# A nanobody against a UPAR/Ly6 domain-containing protein

The site on this UPAR/Ly6 domain-containing protein from Percomorphaceae is largely hydrophobic, with aromatic and aliphatic side chains spread over strands, loops and a helical stretch. A binder has to cover that uneven surface while accommodating the charged and polar groups among them.

Target sequence: MRAALGVLLFFLTLYQGEALRCHVCFSRQSDLCTPTKIQTCPAGQNACAAVRLCFIIVGSSFRGCMNMAVCQGYITAPGVFARCCSTDLCNRSSSFNLRTT

Starting nanobody (VHH): EVQLLESGGGEVQPGGSLRLSCAASGFILSFYIVSWYRQAPGKQREWVSTIFIGGFKEYAESVKGRFTISRDNAKNTLYLQMSSLRAEDTAVYYCAKAGEGNFSGGKGEEDMDYWGQGTLVTVKP

Predicted complex (target, then binder):
């Protein structure tokens, strides 16, 4: 029992070390970029983001790992449209779902 | 040409206040993550504060509640309001701009592609 419990706790620790995965892309266009890579998020980045910067004179877009608090800050920013989520590969969709706004 | 020029440093008594400015040119400051760093004599440069594109602000634990980062988009200028200054705050202060496409970093020096020359803050013993 103790040896089996120790092995289980060891695997749980290893599993906890495997972080969230997110789709990744960047584009110099305000239209949301198409995913090009998958990244396992580093420590401290507990969210997947999809972000559009829609400034009058410049636009860009990004998908990737992000700290959730930073991502939430983008949701409320003028000229910025963002979606934040925390499940595996959740930032794939290009839609900001108009029915939920 | 991207440039960052810090100013506002000087000598101050313990408990005093200073406001540092970082005038940016060659880019629109509010379109990038921008940060303050500092380097005391003989020490490694350390992160102080970051303002993200969306306006979210972060601070090193050692300065929370005493320092406030802000920006003025009309002047294209980043600020660091410092209060309750201590001898340990004596350092050269730098502003830095994150690289293009960086929406989530801002604490690591590797995230920054341009740096100012620095402004010295001395808190007298």
């Amino acid at each position: 029992m103790r040896a089996a419990l120790g092995v289980l706790l060891f695997f749980l620790t290893l599993y906890q070390g495997e972080a969230l995965r997110c789709h990744v892309c960047f584009s110099r266009q305000s239209d949301l970029c198409t995913p090009t890579k998958i990244q396992t998020c580093p420590a401290g980045q507990n969210a997947c983001a999809a972000v559009r910067l829609c400034f009058i004179i410049v636009g860009s877009s990004f998908r990737g790992c992000m700290n959730m608090a930073v991502c939430q800050g983008y949701i409320t920013a003028p000229g910025v449209f963002a979606r934040c989520c925390s499940t595996d590969l959740c930032n794939r969709s290009s839609s900001f779902n108009l029915r939920t706004t | 040409e991207v440039q960052l020029l810090e100013s506002g440093g000087g000598e101050v008594q313990p408990g005093g206040s200073l406001r540092l400015s970082c005038a940016a040119s060659g880019f629109i400051l509010s379109f990038y993550i921008v940060s303050w760093y500092r380097q005391a004599p003989g020490k490694q440069r350390e992160w102080v504060s970051t303002i993200f594109i969306g306006g979210f602000k972060e601070y090193a634990e050692s300065v929370k509640g005493r320092f406030t980062i802000s920006r003025d988009n009309a002047k294209n200028t980043l600020y660091l309001q410092m209060s309750s200054l201590r001898a340990e705050d004596t350092a050269v202060y730098y502003c830095a701009k994150a690289g293009e496409g960086n929406f989530s970093g801002g604490k690591g020096e590797e995230d920054m592609d341009y740096w100012g020359q620095g402004t010295l803050v001395t808190v007298k013993p």

All structures and outcomes here are computed predictions, untested by experiment. Residues are numbered sequentially along each chain, without an antibody numbering scheme. Each variant is built from and compared with the working design, the best one so far, and every change is in the binder.

## Tryptophan in place of Phe56, methionine in place of Ser104

With these two changes, predicted binding comes out far weaker than for the working design. Phe56 in CDR2 rests on the target's helical Ala69 and Val70, while Ser104 in CDR3 hydrogen-bonds to the backbone of target Cys65 and touches Met66. The variant has no reliable pose. Both replacements are larger, so crowding is plausible at either position.

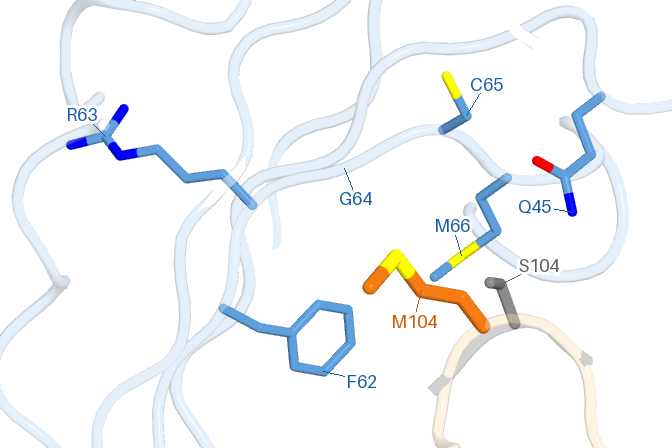
Methionine in place of Ser104 is shown near target Cys65 and Met66, with the old side chain gray, the new one orange and target residues blue. Dashes in these pictures mark polar contacts in a single prediction; the text follows the consensus of the predictions, so the two can differ.

## Tyrosine in place of Phe31, lysine in place of Ser104

Against the target, this variant is predicted to perform far worse. Phe31 in CDR1 covers target Phe55, Ile57 and Val58, whereas tyrosine keeps only Phe55, and binder Ile28 loses target Ile57. Lysine trades serine's contacts for a hydrogen bond to target Gln39, which apparently cannot offset the combined losses.

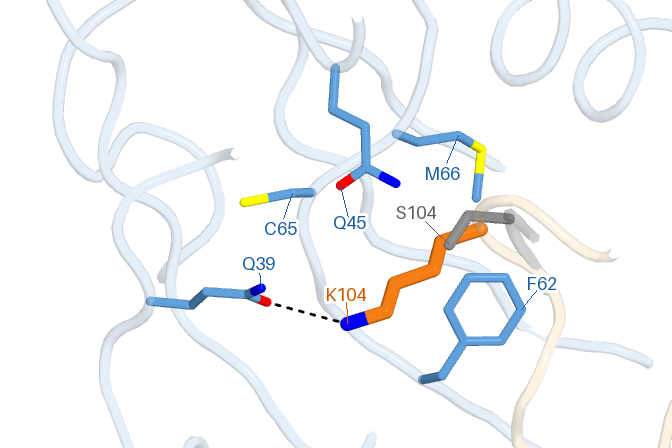
Lysine in place of Ser104 is shown with target Gln39, Cys65 and Met66.

## Lysine in place of Gly54

The computed verdict on lysine here is much worsened binding. Gly54 in CDR2 only grazes target Gly73, Tyr74 and Ala77, and the variant cannot be placed with confidence. There may be too little room for a side chain.

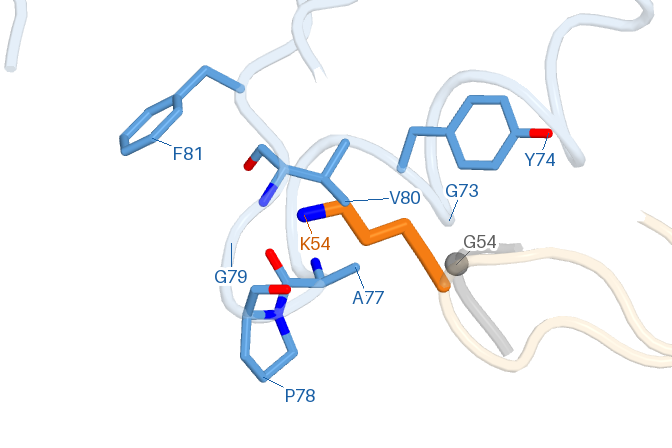
Lysine in place of Gly54 is laid onto the working design's pose beside target Gly73, Tyr74 and Ala77.

## Threonine in place of Ile53

With threonine here, modelled binding comes out far weaker. Binder Ile53 lies against target Tyr74, and no dependable pose emerges without it. The smaller, more polar threonine probably covers that ring poorly.

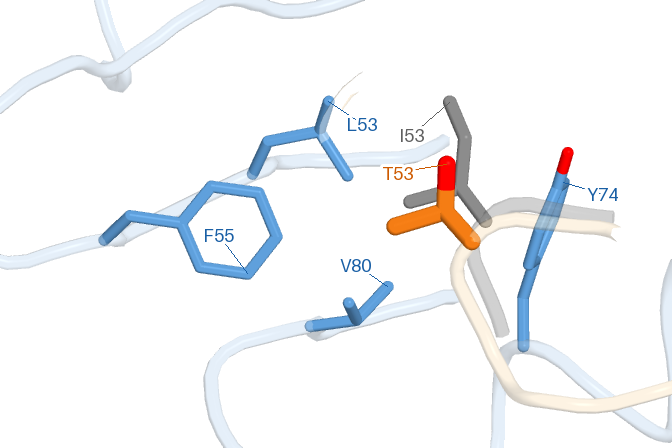
Threonine in place of Ile53 is overlaid on the working design's pose near target Leu53 and Tyr74.

## Alanine in place of Gly101, arginine in place of Ser104

This variant is expected to perform far worse than the working design. Gly101 in CDR3 brushes target Phe26, and Ser104 supplies the hydroxyl that bonds to target Cys65. Added bulk at either position could displace the loop, but the new pose is too uncertain to tell.

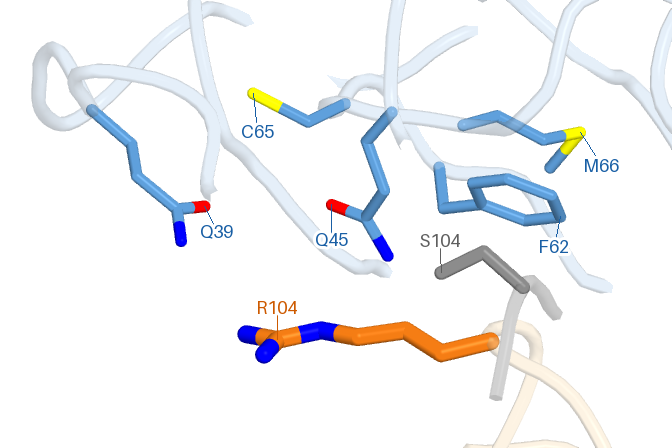
Arginine in place of Ser104 is shown with target Gln39, Cys65 and Met66.

## Tyrosine in place of Glu100

The predicted verdict on this tyrosine is sharply worsened binding. Glu100 in CDR3 forms a salt bridge with target Arg28. The variant has no trustworthy pose, and losing the negative charge is a likely cause.

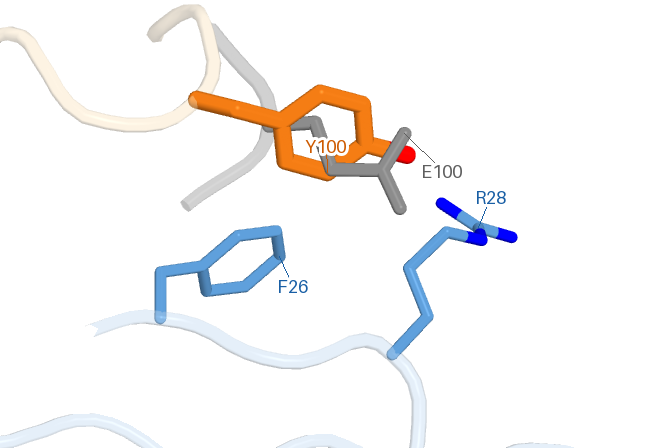
Tyrosine in place of Glu100 is laid onto the working design's pose beside target Phe26 and Arg28.

## Isoleucine in place of Phe31, glycine in place of Ser104

With this pair, computed binding comes out weaker. Isoleucine retains target Phe55 and Val58 but not Ile57. Glycine gives up serine's hydrogen bond and only skims target Gln45, Phe62, Cys65 and Met66. The missing hydroxyl is a reasonable suspect, though its effect is not isolated.

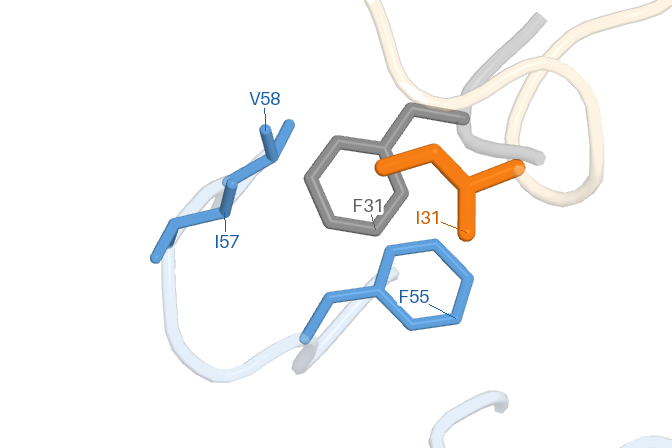
Isoleucine in place of Phe31 is shown with target Phe55, Ile57 and Val58.

## Tyrosine in place of Phe31, leucine in place of Ile53

Against the target, this variant is predicted to perform worse. Leucine preserves the contact with target Tyr74, but tyrosine again reaches only target Phe55. Binder Ile28 and Ser104 also lose their packing against target Ile57 and Met66, respectively, suggesting a shift across the interface.

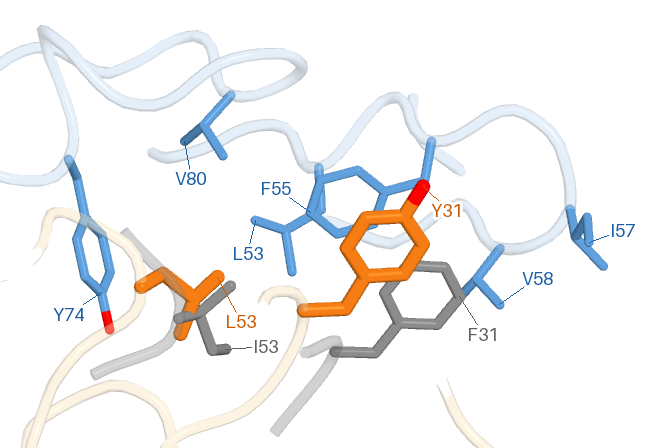
Leucine in place of Ile53 and tyrosine in place of Phe31 are shown with target Tyr74 and Phe55.

## Leucine in place of Phe52, tryptophan in place of Phe56

The modelled verdict on this pair is much worsened binding. Both phenylalanines meet target Val70, and Phe56 also meets target Ala69. The variant finds no convincing pose, perhaps because shrinking one side chain and enlarging the other spoils the fit to the helix.

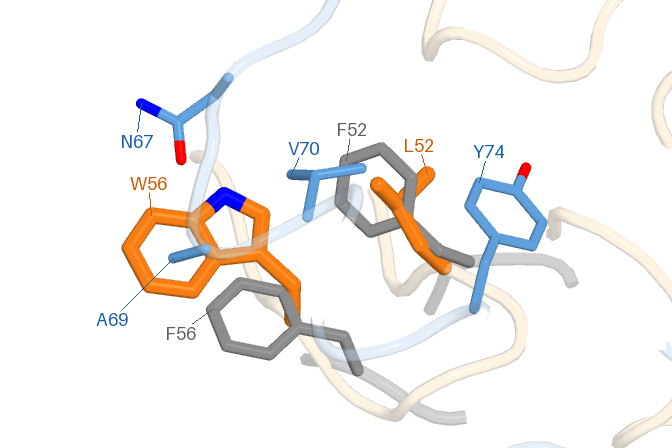
Leucine in place of Phe52 and tryptophan in place of Phe56 are shown with target Ala69 and Val70.

## Methionine in place of Phe31

With methionine here, predicted binding comes out stronger, and the variant becomes the working design. Met31 keeps target Phe55 and Val58, while both it and binder Ile28 lose target Ile57. The contacts alone do not explain the gain, though a flexible hydrophobic chain may settle better than a rigid ring.

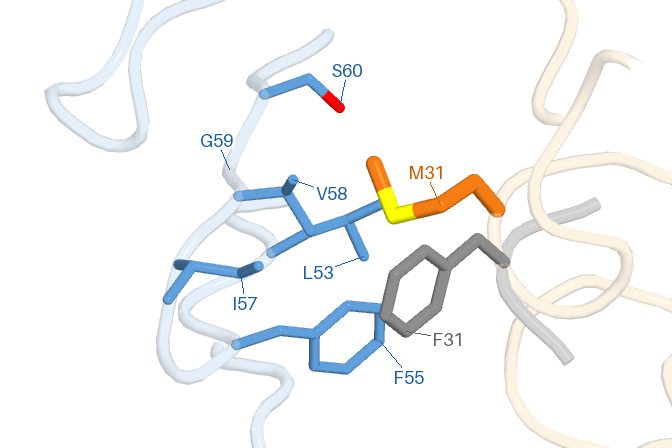
Methionine in place of Phe31 is shown with target Phe55, Ile57 and Val58.

## Arginine in place of Phe56, valine in place of Ser104

This variant is expected to perform far worse than the working design. Arginine brings charge to a position facing nonpolar target Ala69 and Val70, and valine cannot reproduce serine's hydrogen bond to target Cys65. Either could account for the lack of a reliable pose.

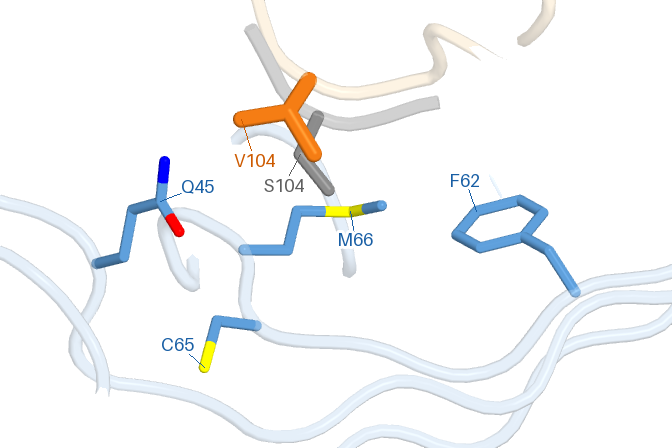
Valine in place of Ser104 is shown with target Phe62, Cys65 and Met66.

## Lysine in place of Ile53, glutamate in place of Phe56

The computed verdict on these changes is greatly worsened binding. In the working design, Ile53 contacts target Leu53 and Tyr74, and Phe56 covers target Ala69 and Val70. The variant's placement is uncertain, plausibly because burying charges against these residues is costly.

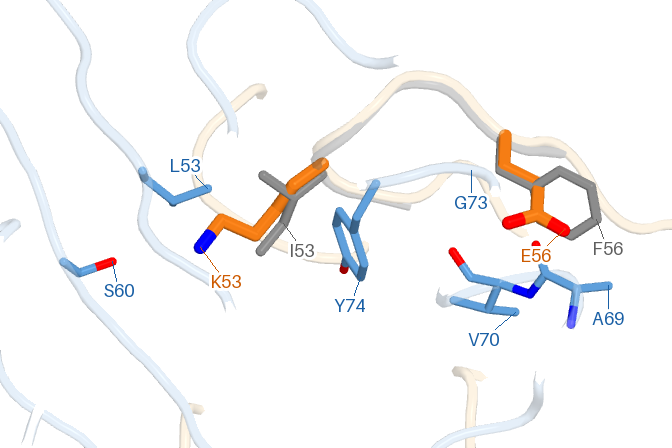
Lysine in place of Ile53 and glutamate in place of Phe56 are overlaid on the working design's pose near target Leu53, Val70 and Tyr74.

## Tyrosines in place of Phe52 and Phe56

With both tyrosines, modelled binding comes out stronger, and the pair is carried forward. Their partners are unchanged: target Val70 for Tyr52, and target Ala69 and Val70 for Tyr56. Retaining the rings presumably preserves the fit, but no new hydrogen bond to the target explains the gain, and neither change can be credited alone.

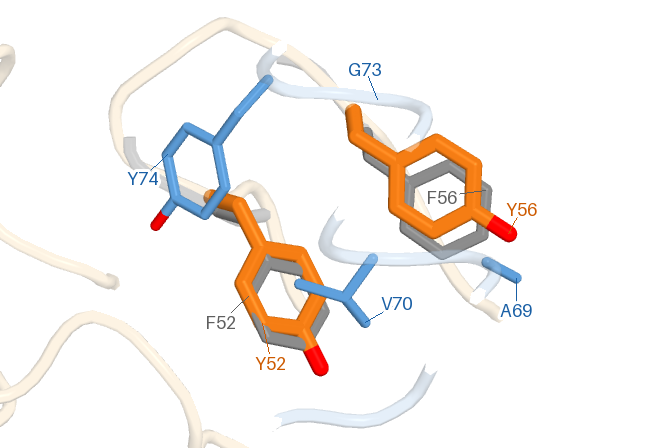
Tyrosines in place of Phe52 and Phe56 are shown with target Ala69 and Val70.

## Arginine in place of Ser30, proline in place of Gly99

Against the target, this variant is predicted to perform better, and both changes join the working design. Ser30 in CDR1 scarcely reaches target Phe55, whereas arginine lies against it. Binder Ile28 gains target Val58, and binder Met31 gains target Gly59. Position 99 makes no steady target contact before or after, although proline may stiffen CDR3. The benefit could come from either change or both.

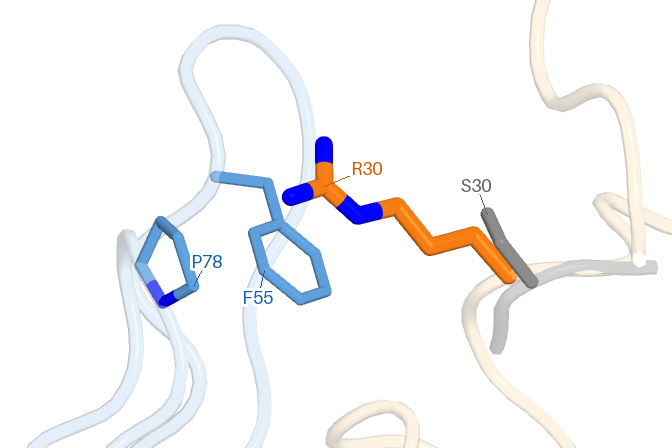
Arginine in place of Ser30 is shown with target Phe55 and Pro78.

## Threonine in place of Tyr52, tryptophan in place of Glu100

The predicted verdict here is much worsened binding. Threonine only brushes target Val70, where tyrosine sits snugly. Tryptophan keeps glutamate's packing against target Phe26 and Arg28 and adds Ser27, but forfeits the salt bridge. Binder Met31 and Phe103 both lose target Leu53, and Phe103 also loses target Val51. The larger ring seems unable to repay these losses.

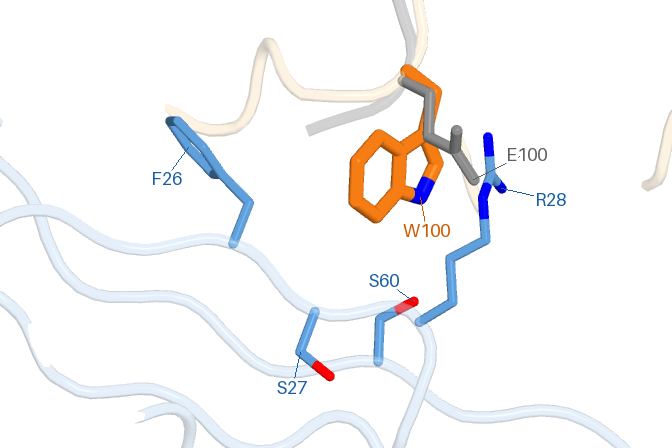
Tryptophan in place of Glu100 is shown with target Phe26, Ser27 and Arg28.

## Leucine in place of Gly54

With leucine here, computed binding comes out far weaker. It presses against target Tyr74 and Ala77, which glycine only grazes, and binder Ser104 gains a backbone hydrogen bond to target Gln45. However, binder Phe103 loses its packing against target Val51 and Tyr74. As with lysine, a side chain here seems to obstruct the close fit.

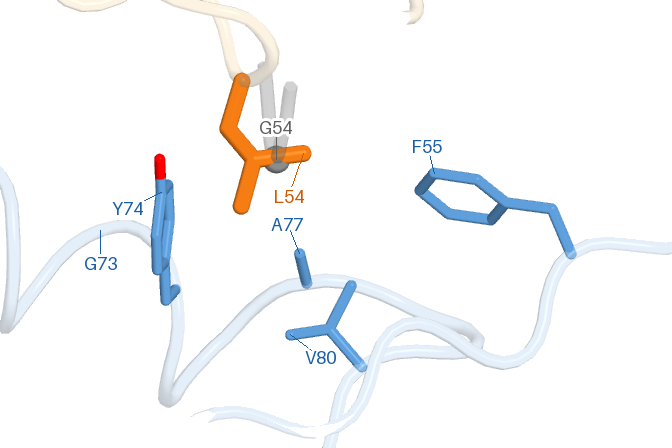
Leucine in place of Gly54 is shown with target Gly73, Tyr74 and Ala77.

## The final design and what the target wants

The best design carries Arg30, Met31, Tyr52, Tyr56 and Pro99. It is predicted to bind far better than the start, and its interface is modelled with confidence.

Final sequence: EVQLLESGGGEVQPGGSLRLSCAASGFILRMYIVSWYRQAPGKQREWVSTIYIGGYKEYAESVKGRFTISRDNAKNTLYLQMSSLRAEDTAVYYCAKAPEGNFSGGKGEEDMDYWGQGTLVTVKP

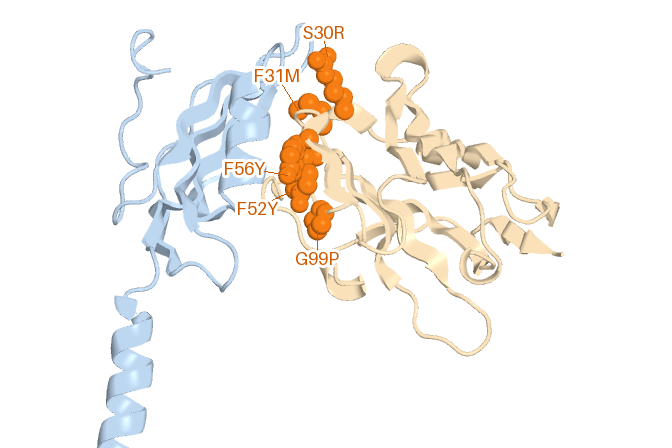
The whole final complex is shown with the target pale blue, the binder pale orange and side chains that differ from the start as orange spheres.

In CDR1, the predictions favor flexible, hydrophobic methionine at position 31, against target Leu53, Phe55, Val58 and Gly59. Binder Ile28 and Arg30 flank it, the latter supported only in combination with Pro99. Contact with target Ile57 appears dispensable.

In CDR2, they favor tyrosines at 52 and 56 over the target helix, isoleucine at 53 against target Leu53 and Tyr74, and glycine at 54.

In CDR3, they favor glutamate at 100 for target Arg28 and small, polar serine at 104 for the backbone of target Cys65, although serine is never replaced alone. Binder Phe103, never varied, sits among target Phe26, Val51, Leu53, Phe62 and Tyr74 and makes a backbone hydrogen bond to Tyr74.

The predictions argue against a bulky side chain at binder position 54, threonine at 53 and a neutral aromatic at 100. Paired changes also suggest avoiding charge at 53 or 56, tryptophan at 56, tyrosine at 31 and loss of the ring at 52.